# Nanobody design against a Bacillales glyoxalase family protein

Target, a glyoxalase/bleomycin resistance protein/dioxygenase from Bacillales: MPKLCVISIYVSDLELAKQFYCGKLGFEVSREYDANTVSLKHEDIPIVLYQVEQPTRADYPQQAQVVLGLETDNLAGTIAELAAQGIEAIYDSPQPCPPGAYNAFRDPFGNVIELLEFSKKLSGQ

Starting nanobody (VHH): DVQLVESGGGSVQAGGSLRLSCAASGRIFSIYVMAWFRQAPGKEREFVVAIYWKNGSASYADSVKGRFTISVDNAKDTVYLQMNSLKPEDTAVYYCAALVKDEETGSRTIYWGLGTQVTVSS

Modelled complex:
């Protein structure tokens, strides 16, 4: 079976994407490959920002798509910090998921990112 | 519009306690998260604590865990921050923030209080 090696986020403005993912979300640039491609540091699996012509119109969650999930130990806190940066959560309450809870937000290009908080005892943490 | 009024700030010696309050008022709204942020002179505003309004799930910055406790009074639309074992490093203006959903439009907005000063002397 092939292994997961990279997650690509397609954006319509790479400089705005860097401001969002690095400036607001705290990612660090790993490498700038060319005018359309920047990688971000993220553990063992890099996240790549790739510039395309158009933002996505996929309707979350009604239209099928692959959605990036980021773990937080502090869901309410992460939502509050994002809101202070002008990033609104999609849900007004934590949504249940085994074994924990989640919320979500959009980048400027319509991509949805889920934030997940797992129970410490249940997630093996 | 929603107005947030903080109170309970003041001066204490290190090791002391203070209890901050933040009362929300205004037109019909639903609060889903209440939060406290703080800002010391010459520094950026930093996160202190947040709580989901409905289920009471709270998340604390590492620097205040075990010393600060957030709670809510849904009947009064008020959040409280009990601050124990205060340190000089806790000296800041404390801002209440409310993440609100407008029930008629579904719009989501953050509102900020004007802040209350907390001063902790050595």
């Amino acid at each position: 079976m092939p292994k997961l090696c990279v997650i690509s986020i397609y954006v319509s403005d790479l400089e705005l994407a860097k401001q969002f993912y690095c400036g607001k979300l705290g990612f660090e640039v790993s490498r700038e490959y060319d005018a359309n491609t920047v990688s971000l540091k993220h553990e063992d699996i890099p996240i790549v920002l790739y510039q395309v012509e158009q933002p996505t119109r996929a309707d979350y969650p009604q239209q099928a798509q692959v959605v990036l999930g980021l773990e937080t130990d502090n869901l309410a806190g992460t939502i509050a910090e994002l809101a202070a940066q002008g990033i609104e959560a999609i849900y007004d309450s934590p949504q249940p998921c085994p074994p924990g809870a989640y919320n979500a937000f959009r980048d400027p290009f319509g991509n949805v990112i889920e934030l997940l908080e797992f129970s410490k005892k249940l997630s093996g943490q | 519009d929603v107005q947030l009024v903080e109170s309970g700030g003041g001066s204490v010696q290190a090791g002391g306690s203070l209890r901050l309050s933040c009362a929300a008022s205004g037109r019909i709204f639903s609060i889903y998260v209440m939060a406290w942020f703080r800002q010391a002179p010459g520094k950026e505003r930093e996160f202190v604590v947040a709580i989901y309004w409905k289920n009471g799930s709270a998340s604390y910055a590492d620097s205040v865990k075990g010393r600060f406790t957030i709670s809510v009074d849904n009947a009064k639309d008020t959040v409280y921050l009990q601050m124990n074992s205060l340190k000089p490093e806790d000296t800041a203006v404390y801002y209440c923030a409310a993440l609100v959903k407008d029930e008629e439009t579904g719009s989501r907005t953050i509102y900020w209080g004007l802040g209350t000063q907390v001063t902790v002397s050595s």

The site centres on the target helix spanning A76 to A84 and the following loop, E88 to P94. The nanobody's framework and CDRs cover the helix, while its Y32, Y52, K101 and R108 reach the loop. Numbering is sequential along each chain and follows no antibody scheme.

All structures and outcomes here are computed predictions, and real binding may differ. Each design makes one or two swaps in the reference, the best nanobody so far.

Design 1. R108Y replaces a CDR3 arginine that lies against target E88, I90 and Y91 and hydrogen-bonds to the backbone of target A89 and I90. With this swap, contact with the target should weaken greatly. The nanobody cannot be placed reliably, probably because tyrosine cannot reproduce arginine's multiple bonds to the loop backbone.

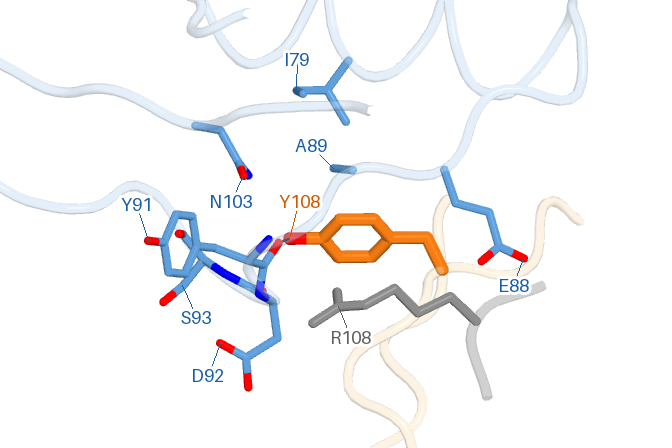
R108Y near target E88, A89, Y91 and D92, with the old side chain gray, the new one orange and target residues blue. Dashes in these pictures mark polar contacts in a single prediction; the text goes by what most predictions agree on, which may be fewer bonds.

Design 2. A50Y changes a CDR2 alanine that rests on target A76. The predicted consequence is much weaker binding. No dependable complex emerges, which suggests there is too little room for a ring against the helix.

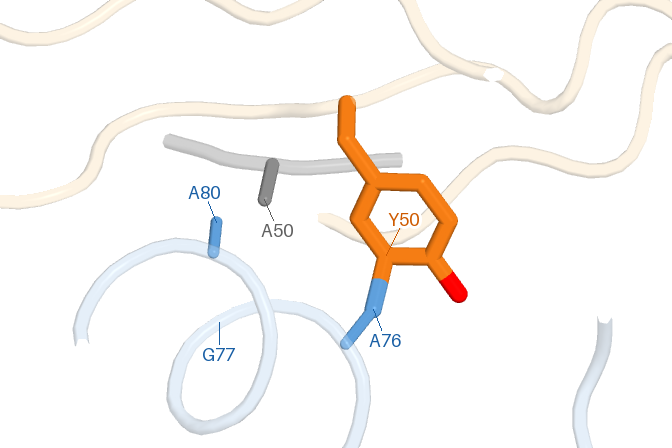
A50Y beside target A76, G77 and A80.

Design 3. Y52I and S57Y alter CDR2, where Y52 meets target L75, A76, S93 and P94, and S57 grazes target A76. If we introduce both, we expect looser binding. The binding geometry becomes uncertain, and either the lost ring at 52 or the added bulk at 57 could be responsible.

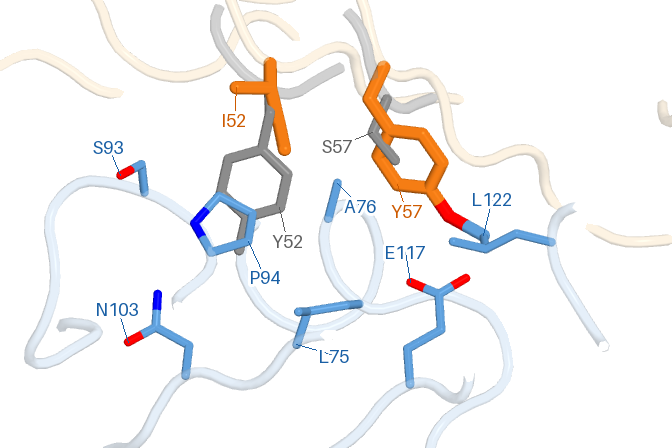
Y52I and S57Y with target L75, A76, S93 and P94.

Design 4. V33L lengthens a CDR1 residue that only brushes target A76 and A80. When it is introduced, the modelled complex is tighter, and this design becomes the reference. L33 also brushes target I79, while binder S59 eases away from target N74. Leucine may fill the space over the helix better, though its contacts remain light.

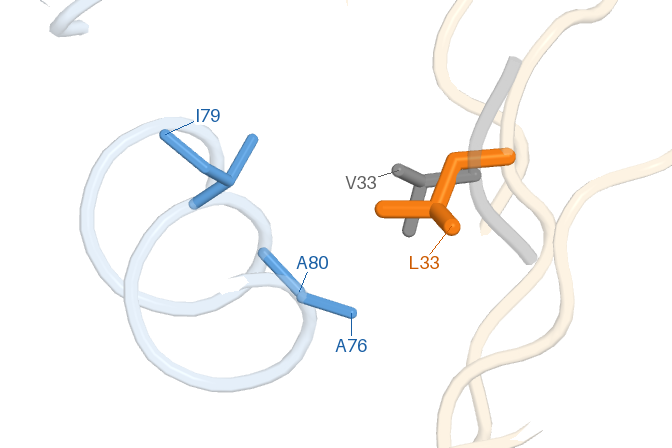
V33L beside target A76, I79 and A80.

Design 5. R108F removes the arginine, which now touches target E88, Y91 and D92 and hydrogen-bonds along target E88 to I90. When it is applied, binding should weaken sharply. The model finds no convincing placement. As with tyrosine, a ring seems a poor substitute for arginine's charged, hydrogen-donating tip.

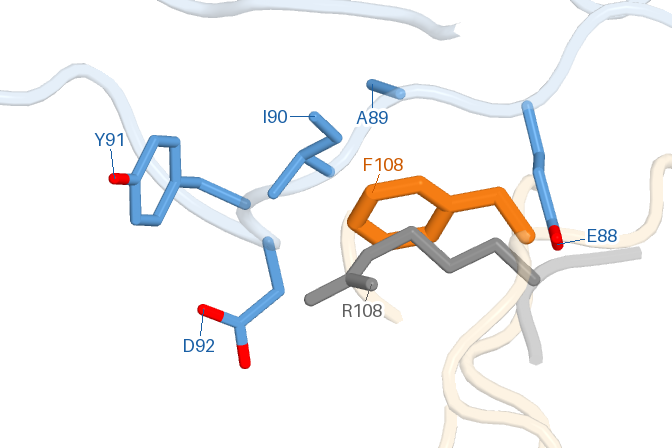
R108F laid onto the earlier design's pose, with target E88 to D92.

Design 6. K101R and T109S change CDR3, where K101 forms a salt bridge with target D92 and T109 makes no lasting contact. The computed consequence is strengthened binding, and both swaps enter the reference. R101 keeps the bridge and S109 stays off the target. Arginine may suit the carboxylate better, but neither swap is tested alone.

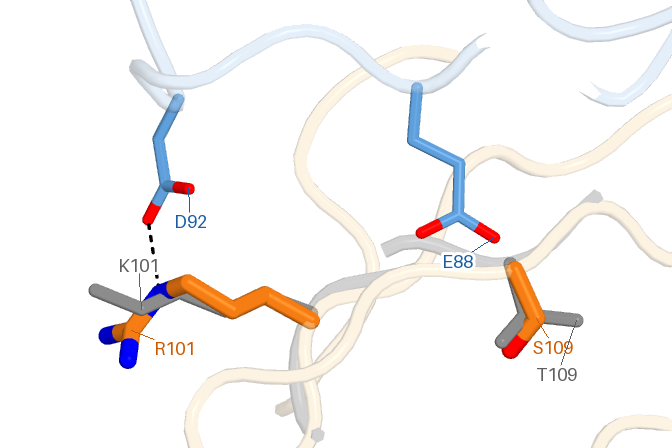
K101R and T109S with target E88 and D92.

Design 7. S107R puts a positive charge at a CDR3 position with no stable target contact. If we introduce it, we expect steady binding, so the reference stands. R107 finds no partner either, which probably explains the lack of effect.

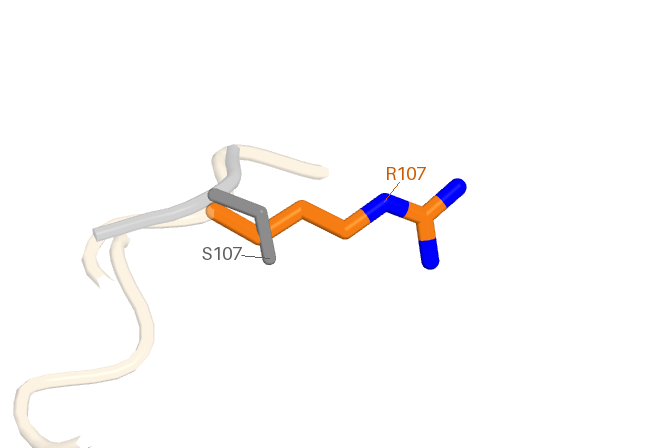
S107R, with no target residue close enough to draw.

Design 8. Y32D and S59L replace a CDR1 tyrosine lying against target D92 and a CDR2 serine skimming target N74 and A76. With both introduced, the predicted complex is far weaker. Its arrangement is unresolved. Repulsion between binder D32 and target D92 is plausible, but the leucine may contribute too.

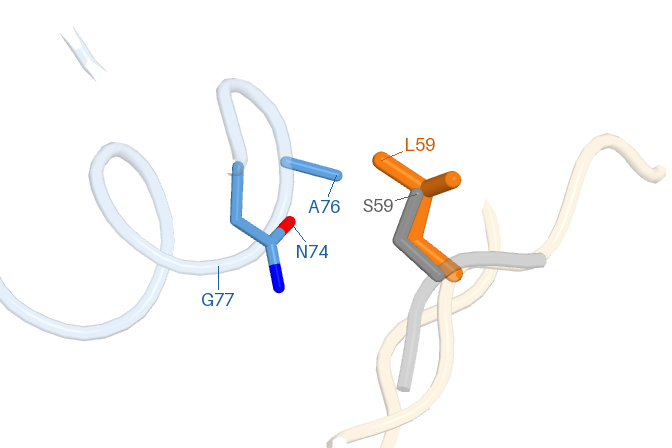
S59L near target N74, A76 and G77.

Design 9. R108L and I110V alter CDR3. R108 holds its loop hydrogen bonds and now a salt bridge to target D92, while I110 sits on target A83. When the pair is applied, contact should weaken greatly. No trustworthy placement results. Losing arginine's polar bonds would fit designs 1 and 5, although the valine's share is unknown.

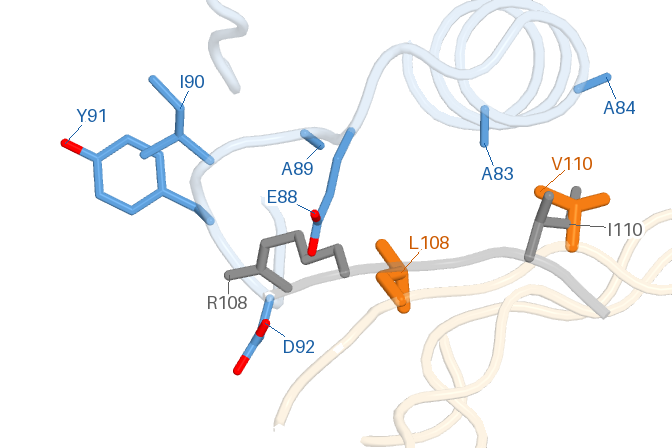
R108L and I110V with target A83, A84 and E88 to D92.

Design 10. Y32F removes the hydroxyl from the ring that touches target D92. The expected consequence is weakened binding. F32 still meets that aspartate and binder L33 gains contact with target A80, so the contacts do not explain the loss. A ring with a polar group may be a better neighbour for the carboxylate.

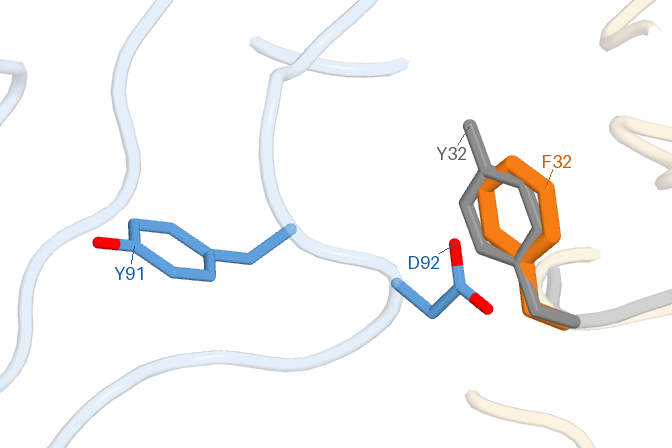
Y32F beside target Y91 and D92.

Design 11. E104V replaces a CDR3 glutamate that has no regular target partner. If we introduce it, predicted binding holds steady, and the swap is not kept. V104 also stays clear of the target, so this charge appears to matter little.

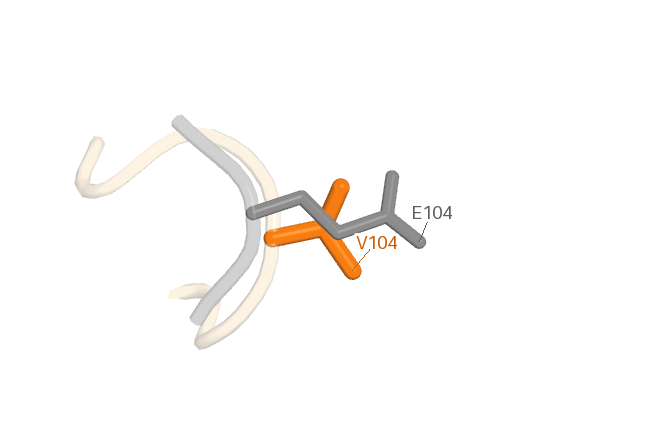
E104V, with no target residue near enough to show.

Design 12. V100T adds polarity at a CDR3 position without sustained target contact. When it is introduced, the modelled complex is about as tight as before, and the reference is unchanged. T100 gains no partner. Binder F37 loses contact with target A84, and binder R108 loses its backbone hydrogen bond to target E88, apparently at little cost.

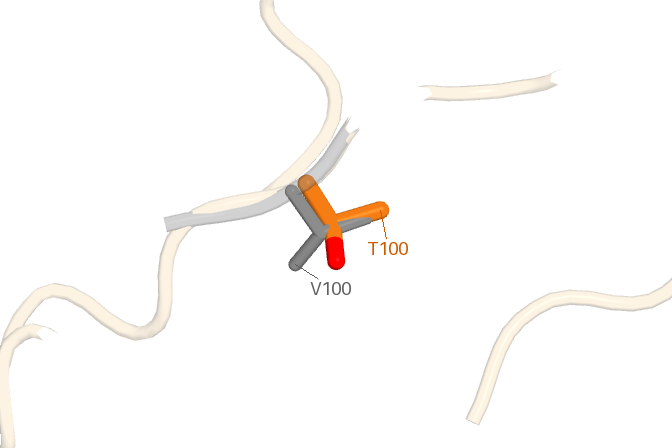
V100T, with no target residue within drawing range.

Design 13. S59G removes a side chain that lightly touches target N74 and A76. When it is applied, binding should persist essentially unchanged, and S59 stays in the reference. Glycine skims the same residues, and binder L33 settles onto target A76. The serine side chain seems dispensable here.

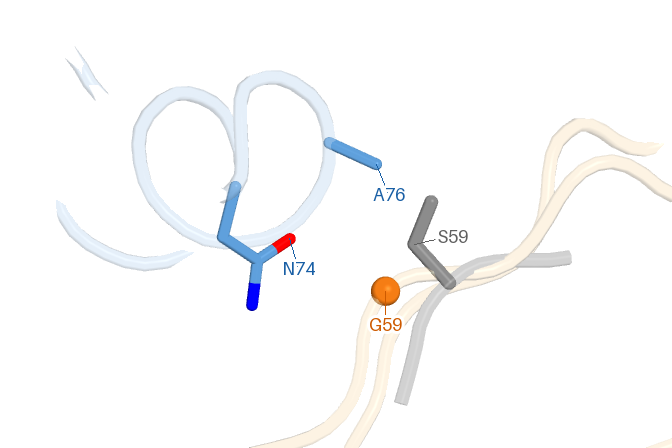
S59G beside target N74 and A76.

Design 14. Y32F and Y52F strip the hydroxyls from two tyrosines, the first against target D92 and the second against target A76 and P94. The predicted consequence is weakened binding. Both rings keep their partners, and F52 adds target S93. Binder L33 also meets target A76, and binder S59 hydrogen-bonds to target N74. Y32F alone is similarly unfavorable, so it could account for the loss despite these gains.

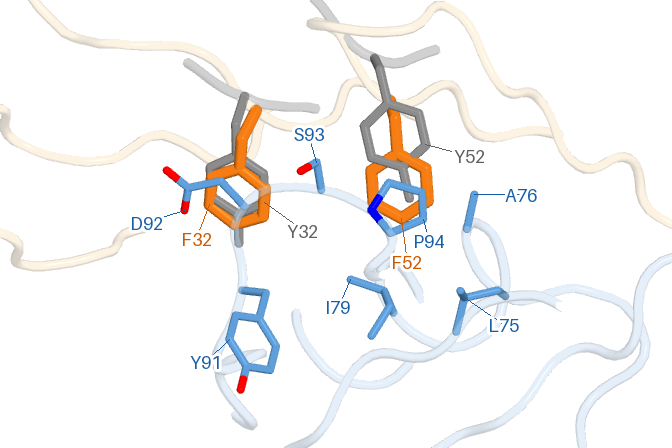
Y32F and Y52F with target A76, D92, S93 and P94.

Design 15. Y32W enlarges the ring lying against target D92. If we introduce it, we expect tighter binding, and this design becomes the reference. W32 keeps that contact and reaches target I79 and A89, although binder R108 loses its salt bridge to target D92. The indole probably helps by spanning helix and loop while retaining a polar group.

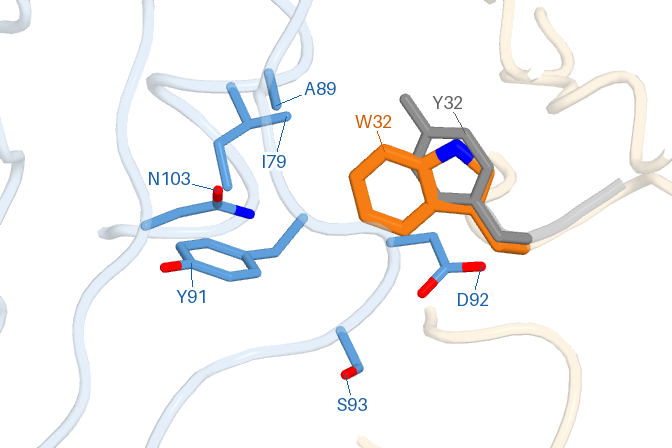
Y32W among target I79, A89, Y91 and D92.

Design 16. S57E adds a negative charge at a CDR2 position now lacking consistent target contact. When it is introduced, computed binding is little different, and the swap is not carried forward. E57 is likewise unpaired, presumably too distant to matter.

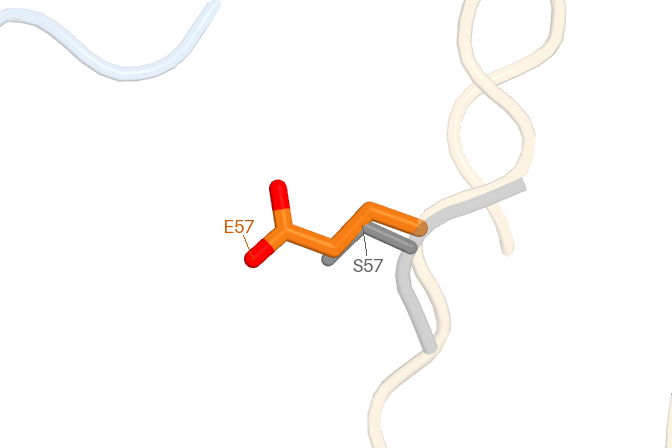
S57E, with no target residue close enough to include.

Design 17. Y52Q replaces the ring resting on target A76 and P94 with a flexible amide side chain. When it is applied, binding should weaken greatly. Q52 retains target P94 but loses target A76. Together with designs 3 and 14, this suggests that an aromatic ring is what links helix and loop here.

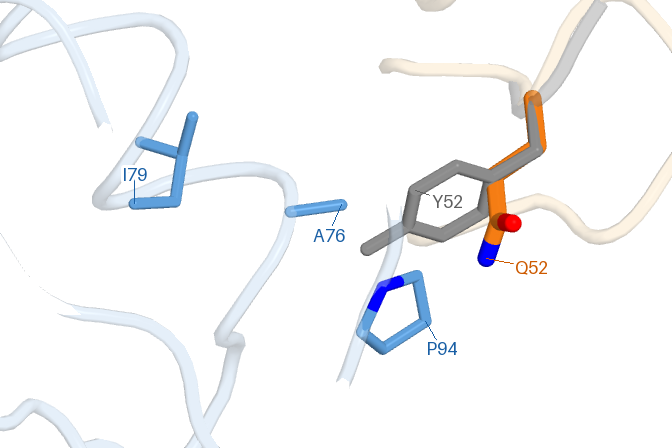
Y52Q near target A76, I79 and P94.

Design 18. W32Y and S107I replace the tryptophan touching target I79, A89 and D92 and a serine now grazing target E88. The predicted consequence is preserved binding, so the reference stands. Y32 touches only target D92, I107 has no stable partner, and binder R108 regains its bridge to target D92. Given design 15, either isoleucine compensates in a way the contacts do not show, or tryptophan's advantage is modest.

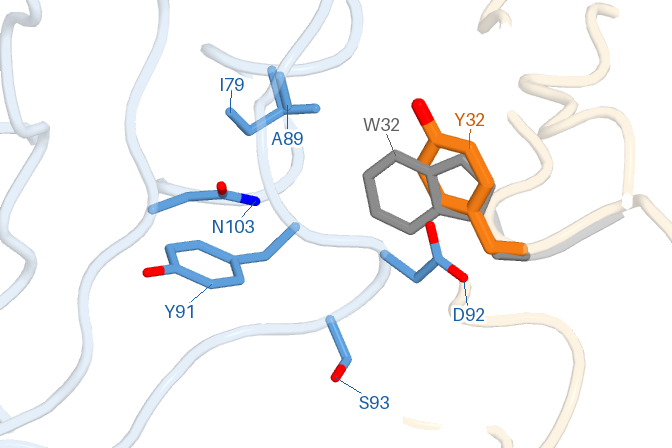
W32Y among target I79, A89, Y91 and D92.

The best overall is design 15, which carries Y32W, V33L, K101R and T109S. Its interface is modelled with confidence, and it is predicted to bind far better than the starting nanobody.

Final sequence: DVQLVESGGGSVQAGGSLRLSCAASGRIFSIWLMAWFRQAPGKEREFVVAIYWKNGSASYADSVKGRFTISVDNAKDTVYLQMNSLKPEDTAVYYCAALVRDEETGSRSIYWGLGTQVTVSS

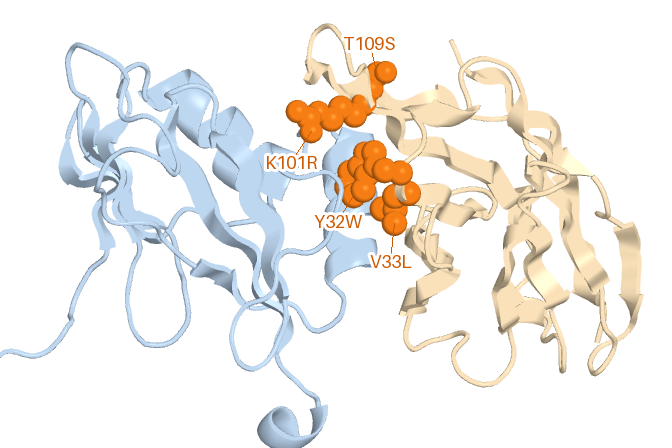
The whole final complex, with the target pale blue, the nanobody pale orange and side chains that differ from the start as orange spheres.

Against this target, the predictions favor a binder with arginine at 108 to hydrogen-bond to the backbone of target A89 and I90, and a positive residue at 101 to pair with target D92. They favor aromatic rings at two binder positions: tryptophan, or else tyrosine, at 32 beside target D92, and tyrosine at 52 across target A76 and P94. Over the helix, they prefer a small residue at binder position 50 and leucine over valine at 33. Binder F37, F47, L99, I110 and W112 supply the remaining hydrophobic cover, though none is varied alone.

The predictions argue against replacing binder R108, adding a bulky ring at 50, losing the ring at 52, or placing phenylalanine, and possibly an acid, at 32. The single swaps tried at binder positions 57, 59, 100, 104 and 107 bring no expected gain.